# Substitutions in a minibinder for a HigA family antidote protein

The target is a HigA family addiction module antidote protein from Bacteroidota.

Target sequence: MKKLRNISPGEVLQEEFLKPLNISQAKISKELGITPTRISEIINGNRRISADTAVRLSAFFGNSPKFWLGLQNDYEIENELIKNSFDLKQINRLKIGDFIKF

Starting binder: MSEERKILKRAIYKVAGILVELVMKGDKEARELLKEFNDFVDDLDGMSVEEALEYVKEMEKELEQ

Structure prediction before any mutation:
């Protein structure tokens, strides 16, 4: 079974919201009060969705701001797990006994 | 992230888009469903993957009507 790839917030915005609703990047930029450059960078995966952008997207689409921020957080966490798997394996889980010394 | 959690997330993204589209088209039932779905999304951290998958599958069934 093939693993699902890590889908970016910009891809979700484009594929699940803008395309089905026939909303251009120019239109959503105007509606959100965000520059077209910022919107294109988000869609291309070159800029994260900030809390400010998440609230604006929520105001426009009517879904939760935590949808947008959660999507961004999950994307970043998965990327870090993939990128740093060897370094992360070197981190020892906290053990209370290890820090209590007499 | 587990494959089950990735499947859950993909389903959540799809359902969100469908609900928003239906609301934009004036579907009054979809407005209430979107409010309920927003609460589900806000509470995800407190749910098991199994509980969340069950909820999303139920929502998908309602949207097929």
């Amino acid at each position: 079974m093939k693993k699902l790839r890590n889908i970016s917030p910009g891809e979700v915005l484009q594929e699940e919201f803008l395309k089905p609703l026939n909303i251009s990047q120019a239109k959503i930029s105007k509606e959100l009060g965000i520059t077209p450059t910022r919107i294109s960078e988000i869609i291309n995966g070159n800029r994260r969705i900030s809390a400010d952008t998440a609230v604006r997207l929520s105001a426009f689409f009517g879904n939760s701001p935590k949808f947008w921020l959660g999507l961004q957080n999950d994307y970043e966490i998965e990327n870090e797990l993939i990128k740093n798997s060897f370094d992360l394996k070197q981190i020892n889980r906290l053990k209370i006994g290890d820090f209590i010394k007499f | 992230m587990s494959e089950e959690r990735k499947i859950l997330k993909r389903a959540i993204y799809k359902v969100a888009g469908i609900l928003v589209e239906l609301v934009m088209k004036g579907d009054k039932e979809a407005r209430e469903l979107l409010k309920e779905f927003n609460d589900f999304v806000d509470d995800l951290d407190g749910m098991s993957v199994e509980e969340a998958l069950e909820y999303v599958k139920e929502m998908e069934k309602e949207l097929e009507q």

All structures and binding outcomes here come from computation, not from experiment.

## The first helix and the target's N-terminal loop

The first variant is K9E+E21A. Binder Lys9 forms a salt bridge with target Asp74, and binder Glu21 rests against target Leu21. The pair is expected to enhance affinity and becomes the parent sequence. Glu9 packs on target Leu71 but puts like charge near Asp74, while Ala21 only grazes Leu21. These contacts do not explain the gain.

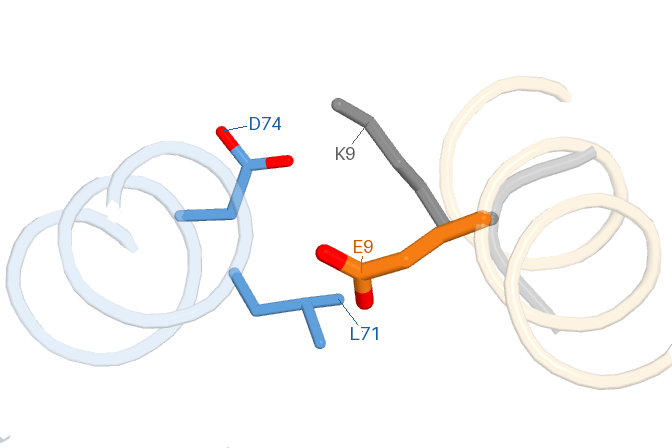
K9E beside target Leu71 and Asp74, with the old side chain gray, the new one orange and target residues blue. These views use one predicted model apiece and draw its polar contacts as dashes; only those that persist from model to model count as bonds in the text.

E9D+R10V+L34E alters Glu9 again, along with Arg10, which packs on target Leu4 and Ile7 and hydrogen-bonds to the target's Arg5 backbone, and Leu34, which touches target Asn63. Affinity is expected to fall sharply. No reliable binding mode emerges. One possible cause is that valine lacks arginine's reach and side-chain hydrogen bonding.

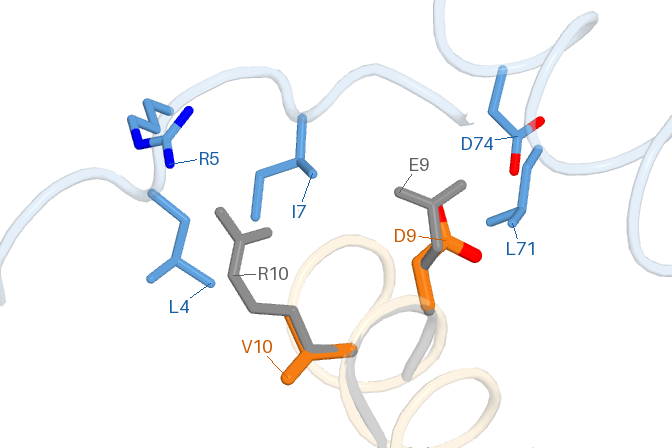
R10V and E9D, overlaid on the earlier design's pose, near target Leu4, Arg5, Ile7, Leu71 and Asp74.

In E3K+R5A+K6Y, the original binder residues Glu3 and Lys6 both hydrogen-bond to the target's Leu4 backbone, while Arg5 and Lys6 form salt bridges with target Asp74 and Glu78, respectively. This variant is expected to reduce affinity greatly. Its placement is uncertain, perhaps because two positive partners for the target's acidic residues disappear together.

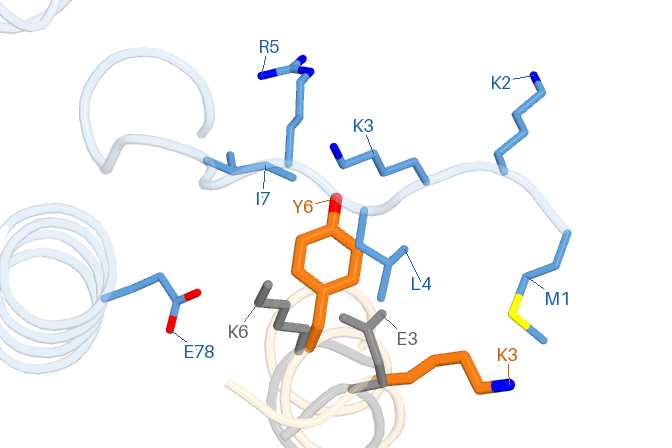
K6Y and E3K near target Lys3, Leu4 and Glu78.

K6E+E9G+Y13F replaces Lys6, the partner of target Glu78; Glu9, which lies on target Leu71; and Tyr13, which packs on target Val12, Glu16 and Phe67. A large drop in affinity is expected. Phe13 keeps much of the packing, but Gly9 has no lasting contact and Glu6 faces Glu78 with the same charge. Turning attraction into repulsion probably contributes.

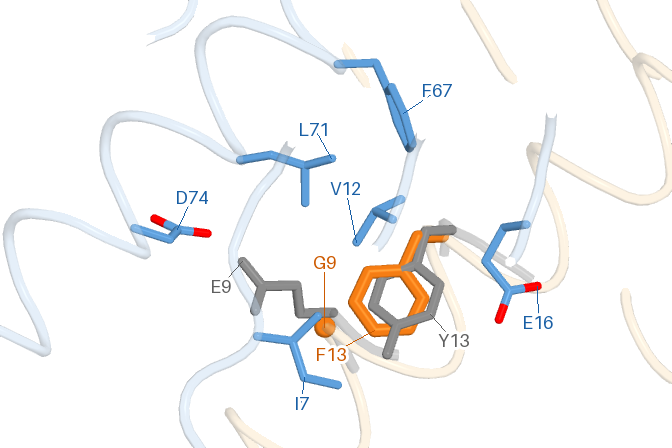
Y13F and E9G with target Ile7, Val12, Phe67, Leu71 and Asp74.

K6N+E9K changes the same Glu78 partner and restores the starting lysine at position 9, beside target Leu71 and Asp74. Expected affinity is much reduced. Lys9 touches Asp74, and Asn6 keeps its packing on target Leu4 but loses the hydrogen bond and salt bridge. Position 6 may need a positive charge, since a neutral residue also accompanies a loss.

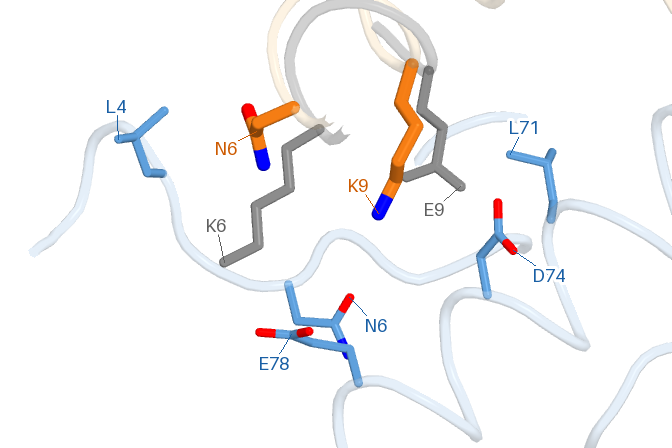
K6N and E9K near target Leu4, Asp74 and Glu78.

E3N+K14V removes Glu3, which touches target Lys3 and bonds to the Leu4 backbone, and Lys14, which forms a salt bridge with target Glu16. The substitutions are expected to reduce affinity severely. The binder has no dependable position on the target, and the loss of either charged residue could be responsible.

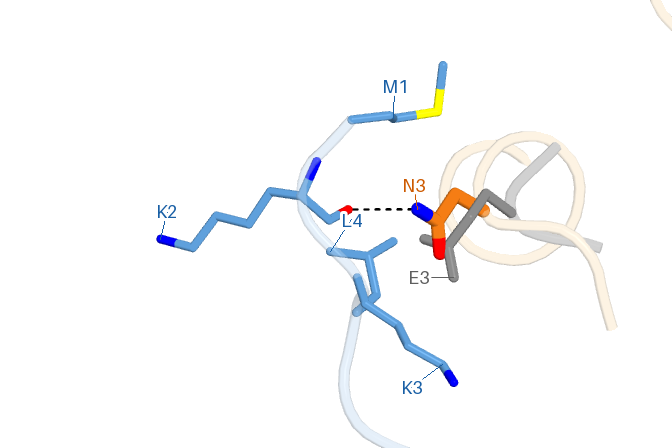
E3N beside target Lys2, Lys3 and Leu4.

## The edges and center of the interface

M1Y+E9R+M24E spans the first helix: binder Met1 touches target Asp74 and Glu78, Glu9 sits near Asp74, and Met24 packs on target Leu21. Affinity is expected to stay about the same, so the parent sequence is kept. Tyr1 hydrogen-bonds to Asp74 and reaches target Ile77 and Leu81, and Arg9 forms a salt bridge with Asp74. Glu24 loses the hydrophobic contact, which may offset those additions.

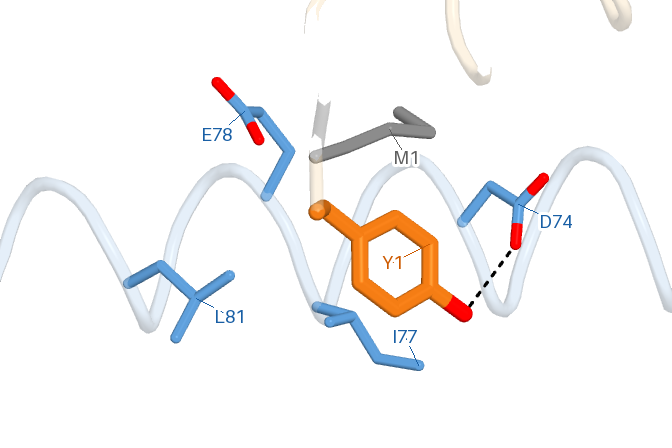
M1Y with target Asp74, Ile77, Glu78 and Leu81.

Next is V20F+D42H. Binder Val20 fits against target Phe17 and Phe61, while Asp42 hydrogen-bonds to target Ser64 and Lys66. The expected result is far lower affinity. No convincing complex is predicted. A phenyl ring may crowd the target's aromatic residues, or histidine may fail to reproduce the aspartate's bonds.

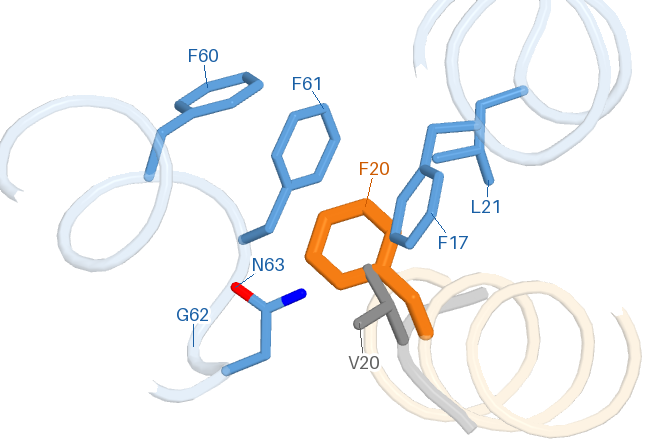
V20F near target Phe17, Leu21, Phe61 and Asn63.

I12L+A16W changes two binder residues that both pack on target Phe67. It is expected to reduce affinity heavily. The binding geometry becomes uncertain, plausibly because tryptophan needs far more room than alanine, although the altered branching at position 12 could also matter.

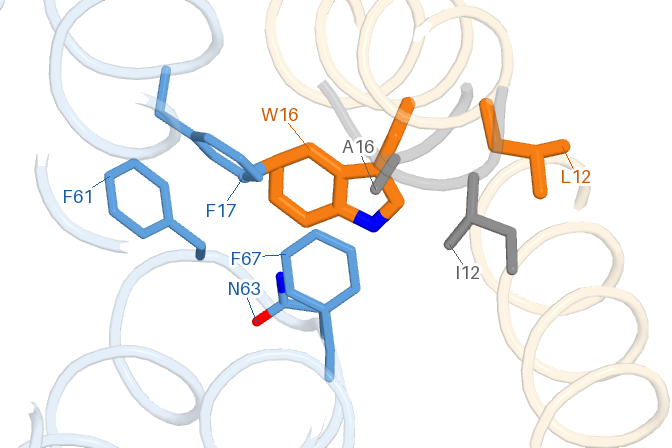
A16W and I12L around target Phe17, Phe61, Asn63 and Phe67.

## The face toward target Asp74 and Glu78

E3R+R5K+K6I revisits binder Glu3, bonded to the target's Leu4 backbone, and the Arg5 and Lys6 salt bridges to target Asp74 and Glu78. Affinity is expected to decline steeply. Arg3 and Lys5 make no persistent contacts, and Ile6 only packs on Leu4. Lysine's failure to hold Asp74 suggests that charge alone may not suffice at position 5.

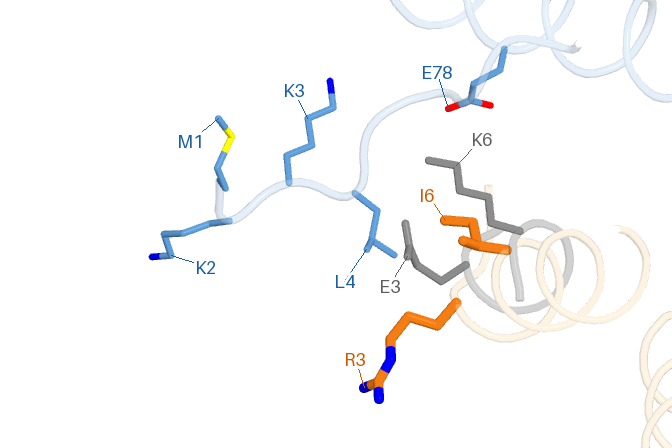
K6I and E3R near target Lys3, Leu4 and Glu78.

E9R+G17A+V41I replaces Glu9 beside target Leu71 and Asp74, Gly17, which scarcely reaches target Glu16 and Phe17, and Val41, which lies on target Lys66 and Phe67. This combination is expected to enhance affinity and is the new parent sequence. Arg9 hydrogen-bonds to target Asn6 and packs on Leu71 and Asp74, removing the like-charge pairing. Ala17 packs on Glu16 and Phe17, and Ile41 adds target Ser64. Small additions of bulk probably fill gaps, and alanine favors a helix more than glycine does, but no substitution can be credited alone.

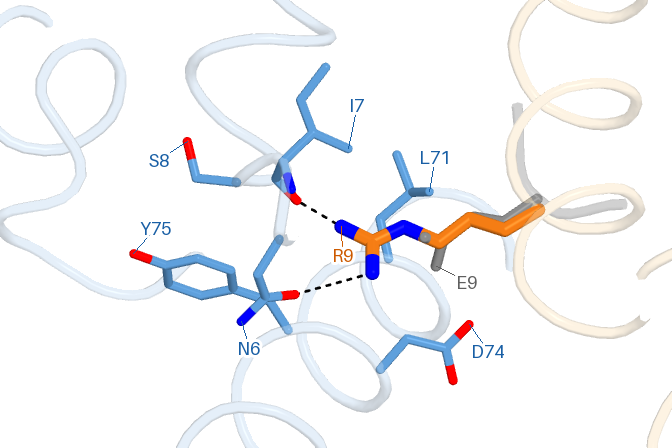
E9R with target Asn6, Leu71 and Asp74.

## The surface around target Asn63 and Phe67

M1R+A16D changes binder Met1, which contacts target Asp74 and Glu78, and Ala16, which rests on target Phe67. Expected affinity rises, and the variant is carried forward as the parent sequence. Asp16 hydrogen-bonds to target Asn63 while still packing on Phe67, so a short polar side chain seems to suit this spot. Arg1 has no stable contact, but binder Ser2 now bonds to Glu78 and may share in the gain.

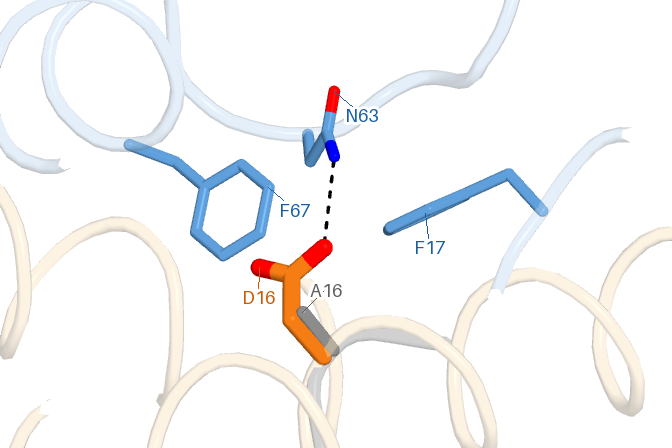
A16D among target Phe17, Asn63 and Phe67.

With R9K+A17G+L34M, the residues replaced are Arg9, bonded to target Asn6; Ala17, packed on target Glu16 and Phe17; and Leu34, which only brushes target Gly62 and Asn63. The variant is expected to reduce affinity. Met34 packs on Asn63, but Lys9 keeps only target Leu71 and Gly17 makes little contact. Those losses apparently outweigh the addition.

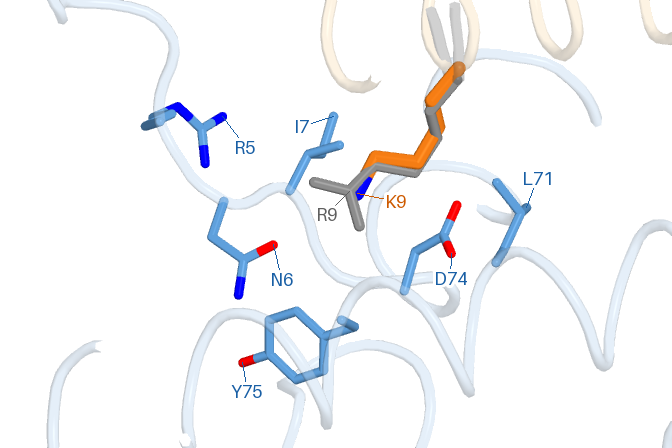
R9K near target Asn6, Leu71 and Asp74.

R9K+A17G makes the same changes at the target's Asn6 and Glu16/Phe17 contacts while leaving binder Leu34 in place. Lower affinity is again expected. Lys9 bonds to the target's Ile7 backbone but misses Asn6 and Asp74, and Gly17 again gives up packing. The decline therefore does not require L34M, and arginine's guanidinium group, alanine's methyl or both probably matter.

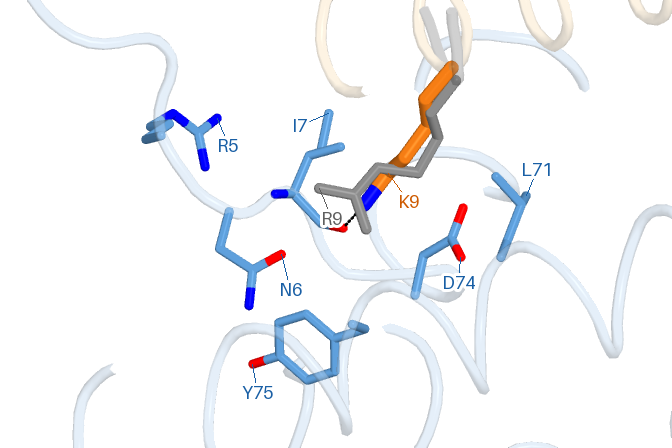
R9K with target Asn6, Ile7, Leu71 and Asp74.

I12E+N38S+D42P alters Ile12, which sits on target Phe67; Asn38, bonded to the target's Gly62 and Ser64 backbone; and Asp42, bonded to target Ser64 and Lys66. It is expected to reduce affinity substantially. Glu12 and Pro42 lose regular contact, and Ser38 hardly reaches Ser64. The loss of both hydrophobic packing and hydrogen bonds is a likely cause, and proline may also distort the second helix.

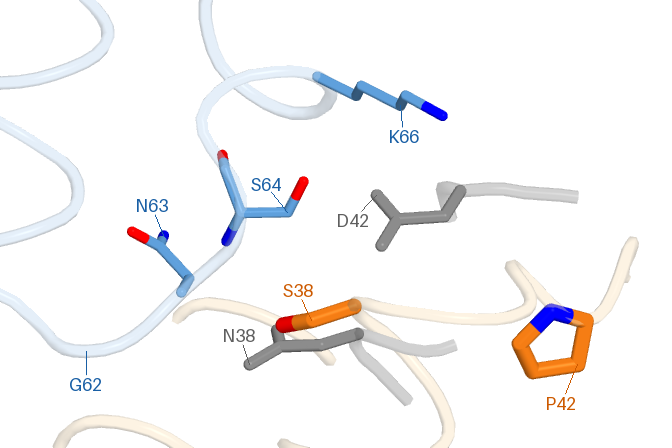
N38S and D42P beside target Gly62, Asn63, Ser64 and Lys66.

D16E+A17V+I41V adjusts the size of Asp16, bonded to target Asn63; Ala17, against target Glu16 and Phe17; and Ile41, against target Ser64, Lys66 and Phe67. Affinity is expected to be much lower. Glu16 of the binder keeps the Asn63 bond, but Val17 shifts to target Phe17 and Leu21, Val41 loses Ser64, and binder Arg9 loses target Asn6. Extra bulk at 16 and 17 may displace the helix, though the contacts do not fully explain so large a drop.

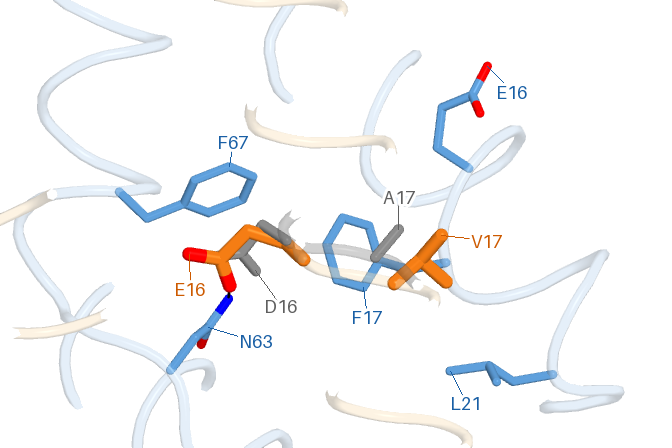
D16E and A17V near target Glu16, Phe17, Leu21, Asn63 and Phe67.

## What the predictions favor

The best design is the parent sequence produced by M1R+A16D. It differs from the start by M1R+K9R+A16D+G17A+E21A+V41I, has a confidently modelled interface and is expected to have much higher affinity.

Final binder: RSEERKILRRAIYKVDAILVALVMKGDKEARELLKEFNDFIDDLDGMSVEEALEYVKEMEKELEQ

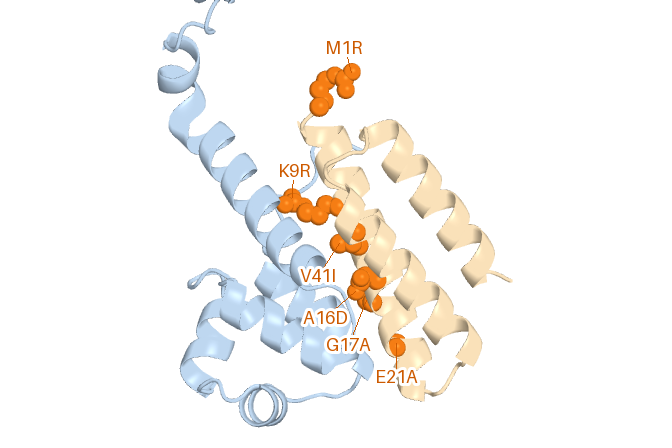
The final complex, with the target pale blue, the binder pale orange and side chains that differ from the start as orange spheres.

The predictions favor a closely fitted center, with binder Ile12, Tyr13 and Ile41 around target Phe67, and compact Ala17 and Val20 against target Phe17. Short, polar Asp16 supplies a hydrogen bond to target Asn63.

Around this center, they favor positive side chains at binder positions 5, 6 and 14 for target Asp74, Glu78 and Glu16, respectively, and arginine at 9 to reach target Asn6. Binder Glu3, Lys6 and Arg10 hold the backbone of the target's N-terminal loop, while Asn38 and Asp42 hydrogen-bond along the target's Gly62 to Lys66 stretch.

The changes to avoid appear to be replacing binder Lys6, placing large aromatics at 16 or 20, and removing the second helix's hydrogen bonds. Each of these comes with other substitutions, so the individual preferences remain inferences.